The starting design is a 115-residue nanobody (VHH) modelled against a largely helical patch of a type VI secretion protein from Bacillota.

Target sequence: MSNLEKRALRAGSFVHNNGKVLRTVNILRLKYNKLTGVQSVLEDDGIAEDEFLDSVNFLAEEGYIHLRRISNKEPAALADTDYTALEAKLTGKGIRLLAGGIEDDMIEV

Starting nanobody: QLQLVESGGGLVQAGGSMRLSCAASRNIALYEVGWHRQAPGKQRELVAKIFDESTDYADSVKGRFTISRDNTKNTVYLQMNSLKVEDTAVYYCAALILISGKYYWGQGTQVTVSS

Predicted structure:
Amino acid sequence: MSNLEKRALRAGSFVHNNGKVLRTVNILRLKYNKLTGVQSVLEDDGIAEDEFLDSVNFLAEEGYIHLRRISNKEPAALADTDYTALEAKLTGKGIRLLAGGIEDDMIEV
Amino acid sequence: QLQLVESGGGLVQAGGSMRLSCAASRNIALYEVGWHRQAPGKQRELVAKIFDESTDYADSVKGRFTISRDNTKNTVYLQMNSLKVEDTAVYYCAALILISGKYYWGQGTQVTVSS
């Protein structure tokens, strides 16, 4: 498989993974869900831990999910905190994306 | 892959109690977890299920069985009270990913209720 073909597969996987992570974070819609729980479901769905973290970081940077520290409920980032100490919930923008009210070509919902 | 291991089965007299445990290899807080049973010559049937704080029970076990979970131990329990001979079956733990419909099953544990 060529390097170009490998990049295309990874890009397609990223777009797909972003949607899976978004929906999985929203399993309990009104609650922050621990990222270890989200990761566990997605691992069974074939998403590697590093791919999971790439998607979580993207979704947080783009404003689709809130990330916070479990211990004190303060906003946090993957750059500063191990994901095992974090939980996530959809933002209003994330909810609009799931509902089809907005589109993002990097997220296959 | 997610691994589920049942324990706690065995022989019990009618009217007795027994507690089954289902230990998971990873965090199962976002799975729907259920107990199913299969008696000889019968189809496997749902007994009880739990998703977050919501529980549901088969009519035949309501008031006698209680499902619960301890997410710190990645474990789901089935407390079975007032056991009847009709409760004799192999009991299976199952975890369901709701968004994909994918099931993961344990190996089963035998519960035998003698008169």

Residues are numbered sequentially along each chain, not by an antibody scheme. All structures and changes in binding described here are computational predictions, and none has been checked by experiment.

In CDR1, Arg26 pairs with target Glu43 and Asp44, Asn27 lies against target Thr36 and Gly37, and Leu30 settles among target Ile27, Leu28, Asn33, Gly37 and Val38. Tyr31 of the same loop spans target Ser40, Val41 and Asp44. In CDR2, Phe51 covers target Ile27 and Leu28, and Asp52 pairs with target Lys31. Framework Leu2 and the CDR3 residues Ile97 and Tyr104 all meet target Asp44. Each variant is compared with the parent, the best design at that point.

R26G, in CDR1, is expected to reduce affinity. Arg26 hydrogen-bonds to the side chain and backbone of target Ser40 and forms salt bridges with Glu43 and Asp44, whereas glycine keeps no lasting contact. A long, positively charged side chain probably suits this acidic stretch of helix, although glycine may also loosen the loop. The starting design remains the parent.

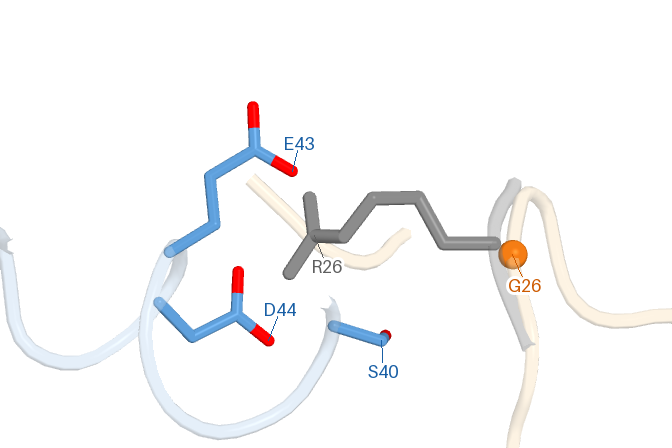
R26G beside target Ser40, Glu43 and Asp44, with the old side chain in gray, the new residue in orange and target residues in blue. Only one of the repeated predictions is pictured each time, with dashes for its possible hydrogen bonds; the discussion ignores those that don't recur across predictions.

I99W, in CDR3, is predicted to be neutral. Ile99 only grazes target Thr24 and Ile27, while the larger tryptophan rests against target Arg23. Aromatic rings often lie well against arginine, but this contact brings no computed advantage, and the replacement is not kept.

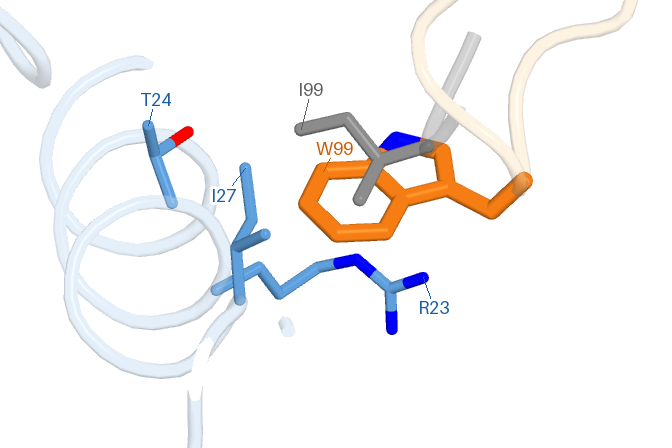
I99W with target Arg23, Thr24 and Ile27.

With N27S in CDR1, predicted affinity is essentially unchanged. Asn27 touches target Thr36 and Gly37, hydrogen-bonds to Thr36 and bonds through its own backbone to target Ser40. Serine holds none of these steadily, and binder Arg26 trades its hydrogen bonds to Ser40 for simple packing. Binder Leu98 gains contact with target Ile27, so the losses may be either inexpensive or offset.

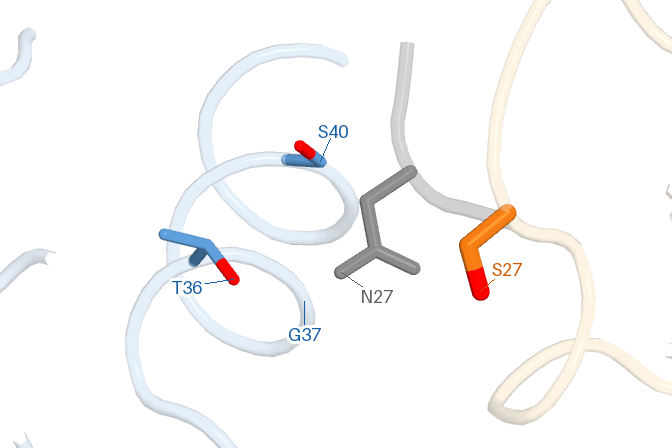
N27S with target Thr36, Gly37 and Ser40.

D52W, in CDR2, comes out level with the parent in the prediction. Aspartate lies against target Leu28 and forms a salt bridge with Lys31; tryptophan lies against both without the charge pairing. Elsewhere, binder Ile99 reaches target Arg23 while some CDR1 contacts lapse. The salt bridge appears dispensable in this setting.

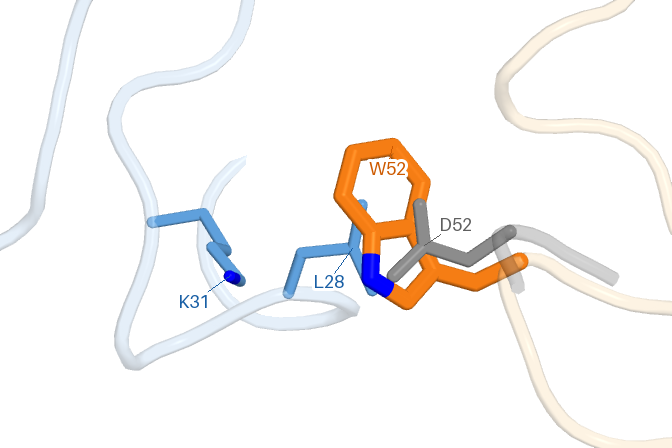
D52W beside target Leu28 and Lys31.

Y31R, in CDR1, is expected to leave affinity about the same. Tyrosine leans on target Ser40 and Val41 and hydrogen-bonds to the Ser40 backbone and to Asp44. Arginine gives up that packing but bonds to both the backbone and side chain of Ser40 and forms a salt bridge with Asp44. Binder Leu2 and Arg26 lose their hydrogen bonds to these same residues, which suggests a redistribution of polar contacts with little net gain.

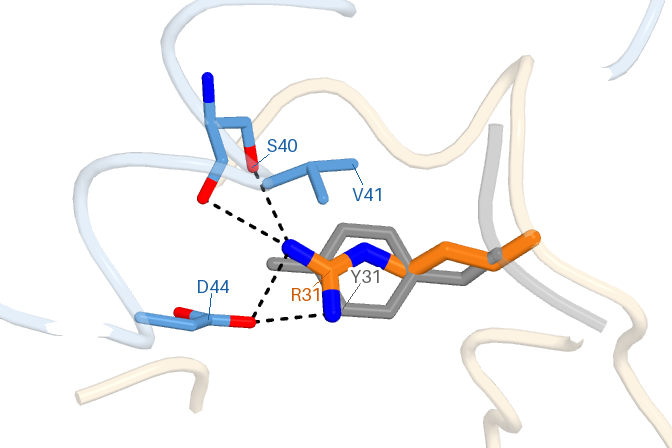
Y31R with target Ser40, Val41 and Asp44.

Y31G, at the same position, is predicted to be strongly deleterious. The complex can no longer be modelled reliably, so no new contacts can be assigned. Since arginine is tolerated, the position seems to need a side chain that can reach and hydrogen-bond to target Ser40 and Asp44, whether aromatic or not. The flexibility of glycine may add to the cost.

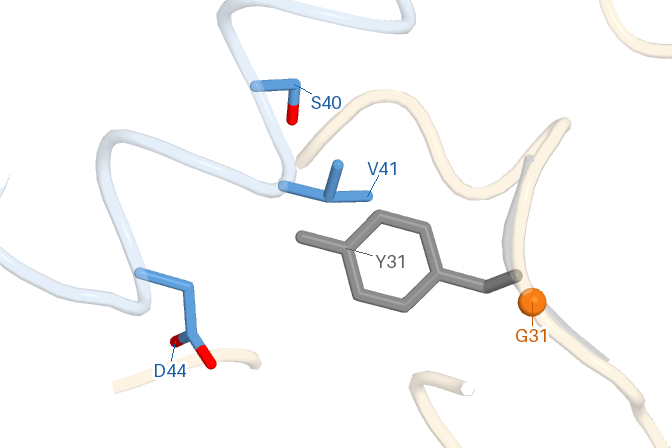
Y31G with target Ser40, Val41 and Asp44.

K102R, in CDR3, is predicted to be neutral. Lysine makes only glancing contact with target Asp44, and arginine is similarly peripheral to Asp44 and Asp45. The charge is conserved and no firm ion pair forms, while binder Arg26 loses its bond to the backbone of target Ser40.

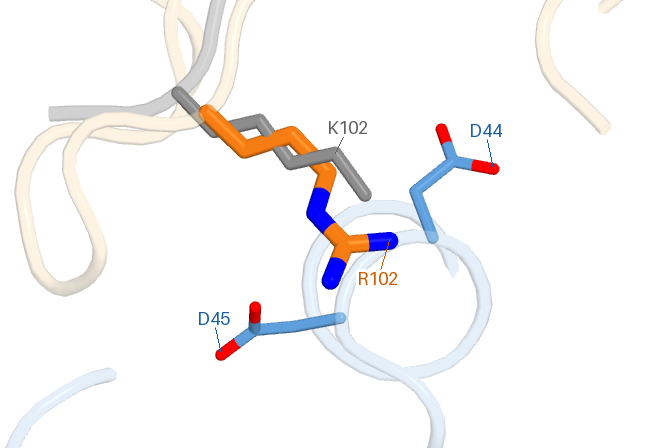
K102R near target Asp44 and Asp45.

N27L leaves predicted affinity close to that of the parent. Leucine still touches target Thr36 but lacks the hydrogen bonds of asparagine and its contact with target Gly37. Binder Arg26 loses its bonds to target Ser40 and leans on Asp44, and binder Ile99 meets target Lys20. A polar side chain does not appear necessary at this CDR1 position.

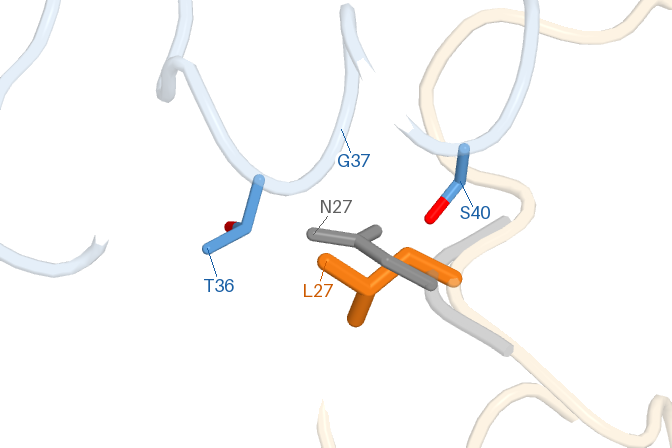
N27L beside target Thr36, Gly37 and Ser40.

N27T is likewise predicted to be neutral. Threonine preserves the main-chain hydrogen bond to target Ser40 but drops the contacts with Thr36 and Gly37. The rest of the interface is undisturbed, making this a cleaner indication that those contacts contribute little.

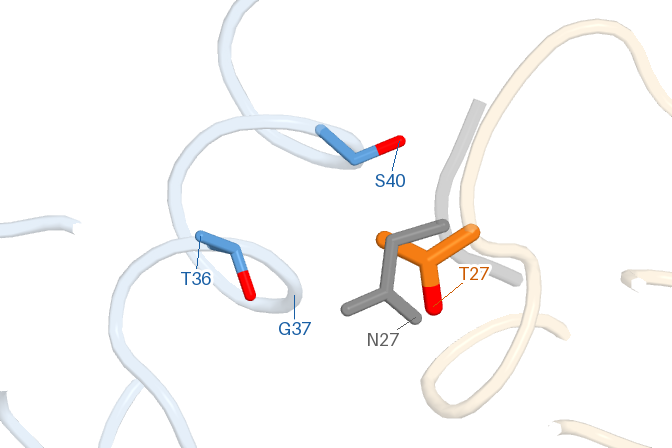
N27T beside target Thr36, Gly37 and Ser40.

D52S is not expected to alter affinity appreciably. Serine stays against target Leu28 but cannot form the salt bridge with Lys31. Binder Leu98 gains contact with target Ile27 as some CDR1 contacts fall away. Both a small and a large uncharged residue can thus stand in for Asp52 in the starting design, which is still the parent.

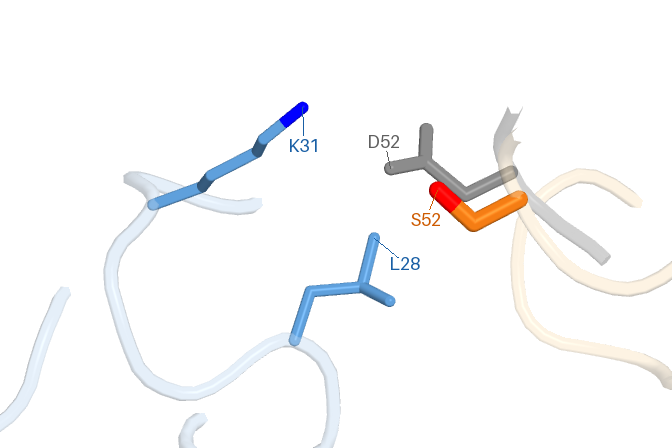
D52S with target Leu28 and Lys31.

Y104R, in CDR3, is expected to enhance affinity greatly. Tyrosine rests on target Asp44 and hydrogen-bonds to its backbone; arginine does both and adds a salt bridge to the carboxylate. Nearby, binder Leu98 engages target Ile27 and binder Ile99 engages target Arg23 and Val41, while binder Tyr31 and Ile97 lose their packing against Ser40 and Val41, respectively. The gain plausibly comes from adding a complementary charge without giving up the position's existing contacts, perhaps helped by the resettled loop. Y104R is carried forward as the new parent.

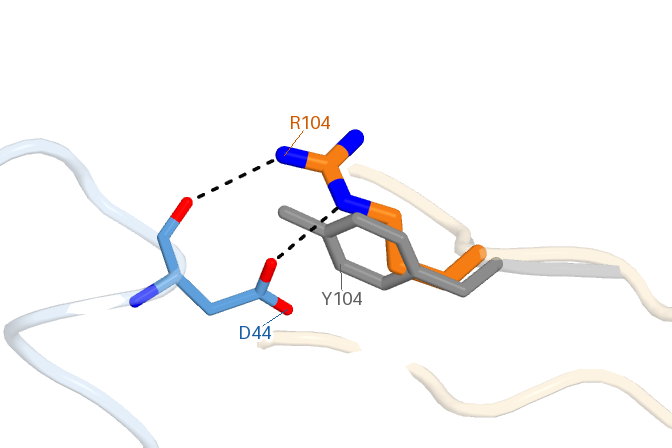
Y104R with target Asp44.

On this parent, I99T is predicted to be neutral. Ile99 now contacts target Arg23, Ile27 and Val41, and the smaller, similarly branched threonine retains Arg23 and Ile27. The contact with Val41 therefore seems unlikely to account for much of the predicted benefit of Y104R.

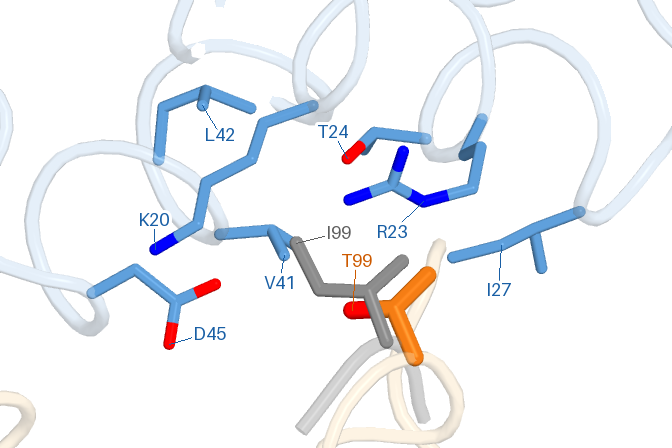
I99T amid target residues including Arg23, Ile27 and Val41.

Y103W, in CDR3, comes out even with the parent in the prediction. Although next to binder Arg104, neither aromatic residue makes persistent contact with the target. Binder Arg26 loses a hydrogen bond to target Ser40 and its salt bridge with Asp44, at no evident cost.

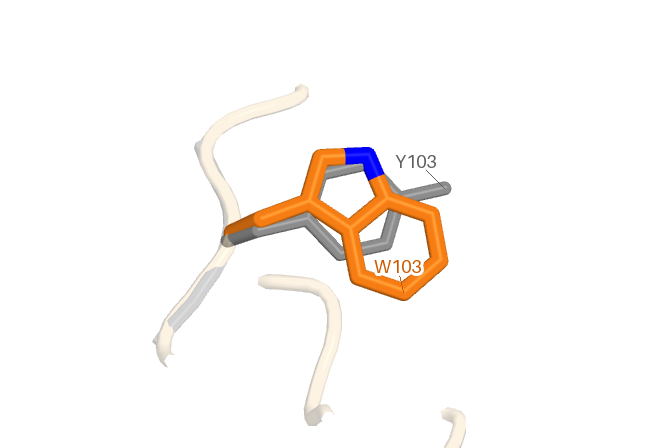
Y103W, with no target residue near enough to be drawn.

N27S, now in the Y104R background, again has little effect on predicted affinity. Serine loses the contacts with target Thr36 and Gly37, though this time the main-chain bond to target Ser40 survives. The tolerance of this position thus holds in both parents.

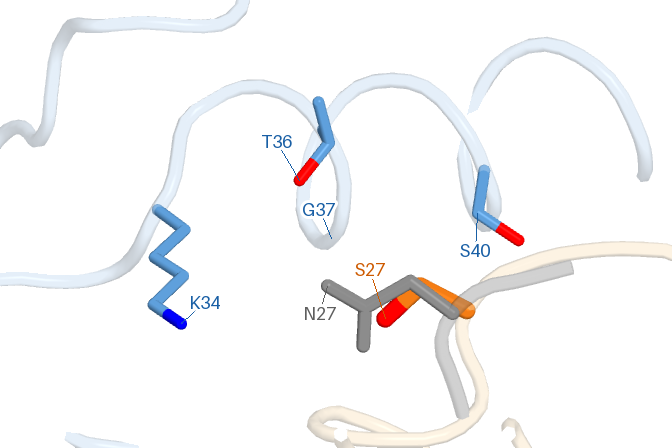
N27S with target Lys34, Thr36, Gly37 and Ser40.

With D52V, predicted affinity decreases. Valine keeps the contact with target Leu28 and loses the salt bridge with Lys31. That loss alone is an insufficient explanation, because tryptophan and serine also remove the bridge and are neutral. The β-branched valine may fit the CDR2 turn poorly, or the bridge may matter more in the Y104R parent; these variants do not distinguish the possibilities. Asp52 is retained.

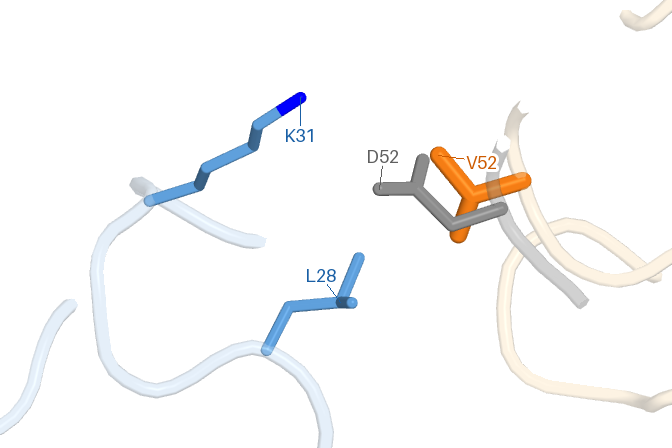
D52V beside target Leu28 and Lys31.

I97K, in CDR3, is predicted to be neutral. Isoleucine rests against target Asp44, and lysine keeps that contact while adding salt bridges to Asp44 and Asp45. At the same time, binder Arg26 loses its own bridge to target Asp44, and both it and binder Tyr31 lose a hydrogen bond to target Ser40. With binder Arg104 already paired there, a further positive charge may largely displace existing interactions. The replacement is not kept.

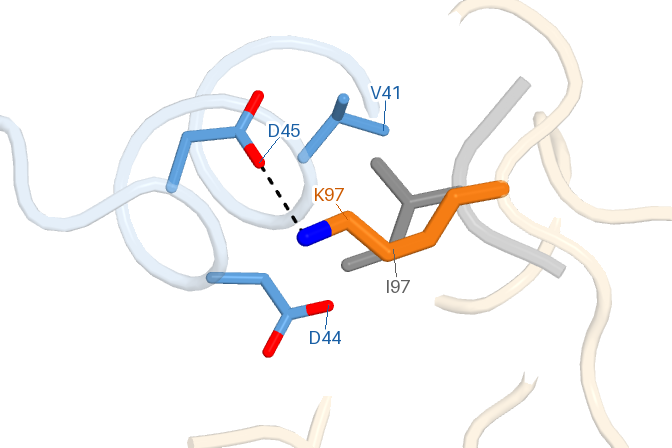
I97K with target Val41, Asp44 and Asp45.

A29K, in CDR1, comes out behind in the prediction. Alanine and lysine both merely brush target Leu28, so direct contacts do not explain the difference. However, binder Arg26 loses a hydrogen bond to target Ser40, and binder Asn27 releases target Thr36. Similar losses are tolerated in other variants, so they may be signs of a disturbed loop more than the cause of the penalty. Ala29 is retained.

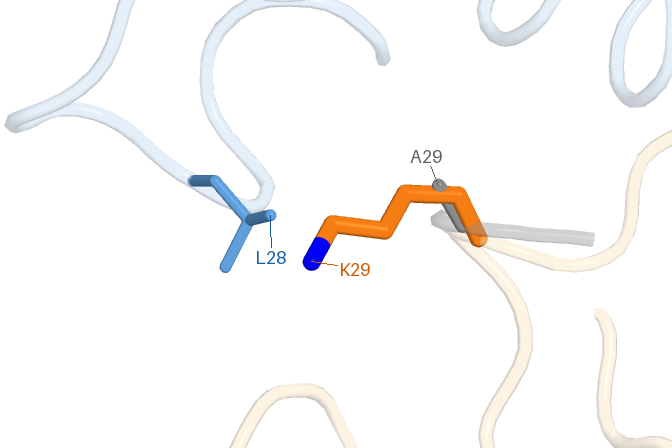
A29K near target Leu28.

F51L, in CDR2, is predicted to be beneficial. Leucine covers the same hydrophobic pair as phenylalanine, target Ile27 and Leu28, and the contact changes lie elsewhere. Binder Arg26 gains a hydrogen bond to target Gln39 and loses its salt bridge with Asp44. In CDR3, Ile97 comes against target Asp45, Ser100 hydrogen-bonds to it, and Ile99 leaves target Val41. The smaller side chain may let the nanobody seat more favorably while keeping the hydrophobic patch covered. The replacement is kept.

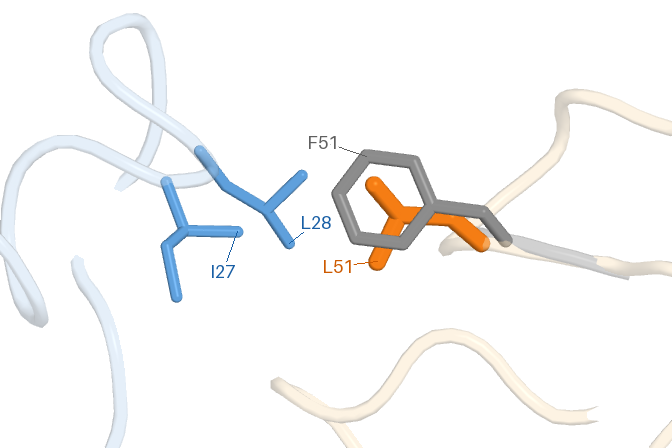
F51L beside target Ile27 and Leu28.

The best design overall is F51L/Y104R. Its interface is modelled with confidence, and it comes out far ahead of the starting design in the prediction.

Final nanobody: QLQLVESGGGLVQAGGSMRLSCAASRNIALYEVGWHRQAPGKQRELVAKILDESTDYADSVKGRFTISRDNTKNTVYLQMNSLKVEDTAVYYCAALILISGKYRWGQGTQVTVSS

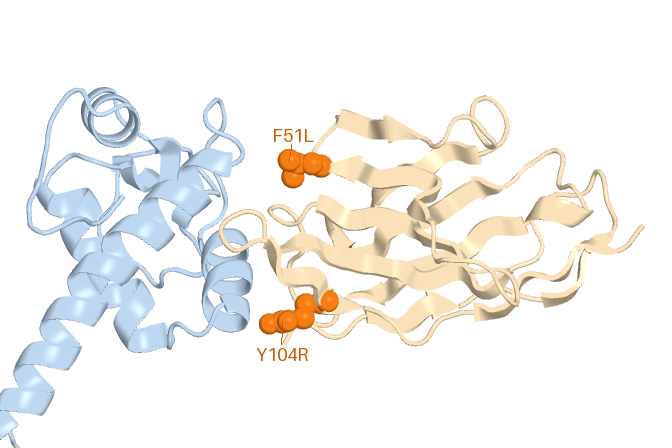
The whole final complex, with the target in pale blue, the nanobody in pale orange and the F51L/Y104R side chains as orange spheres.

Against this target, the predictions favor a binder that meets the acidic stretch of Glu43, Asp44 and Asp45 with well-placed positive charges and hydrogen-bond donors. Binder positions 26, 31 and 104 appear to carry this side of the interface. Arginine is favored at 104, where it pairs with target Asp44, and at 26, where it reaches target Ser40 and Glu43. Position 31 calls for a long side chain able to bond to target Ser40 and Asp44, with tyrosine and arginine both serving. In the final model, binder Ser100 and Lys102 extend this network to target Asp45. More charge is not automatically better, since lysine at binder position 97 adds salt bridges without a predicted gain.

The predictions also favor aliphatic cover for the hydrophobic patch at target Ile27 and Leu28. Leucine is preferred to phenylalanine at binder position 51, and binder Leu30 and Leu98 share the patch, although neither is varied here. Binder positions 27, 99, 102 and 103 tolerate the replacements tried but gain nothing from them, and aspartate remains a sound choice at 52, opposite target Lys31. The choices to avoid, on these predictions, are glycine at binder position 26 and especially at 31, lysine at 29 and valine at 52.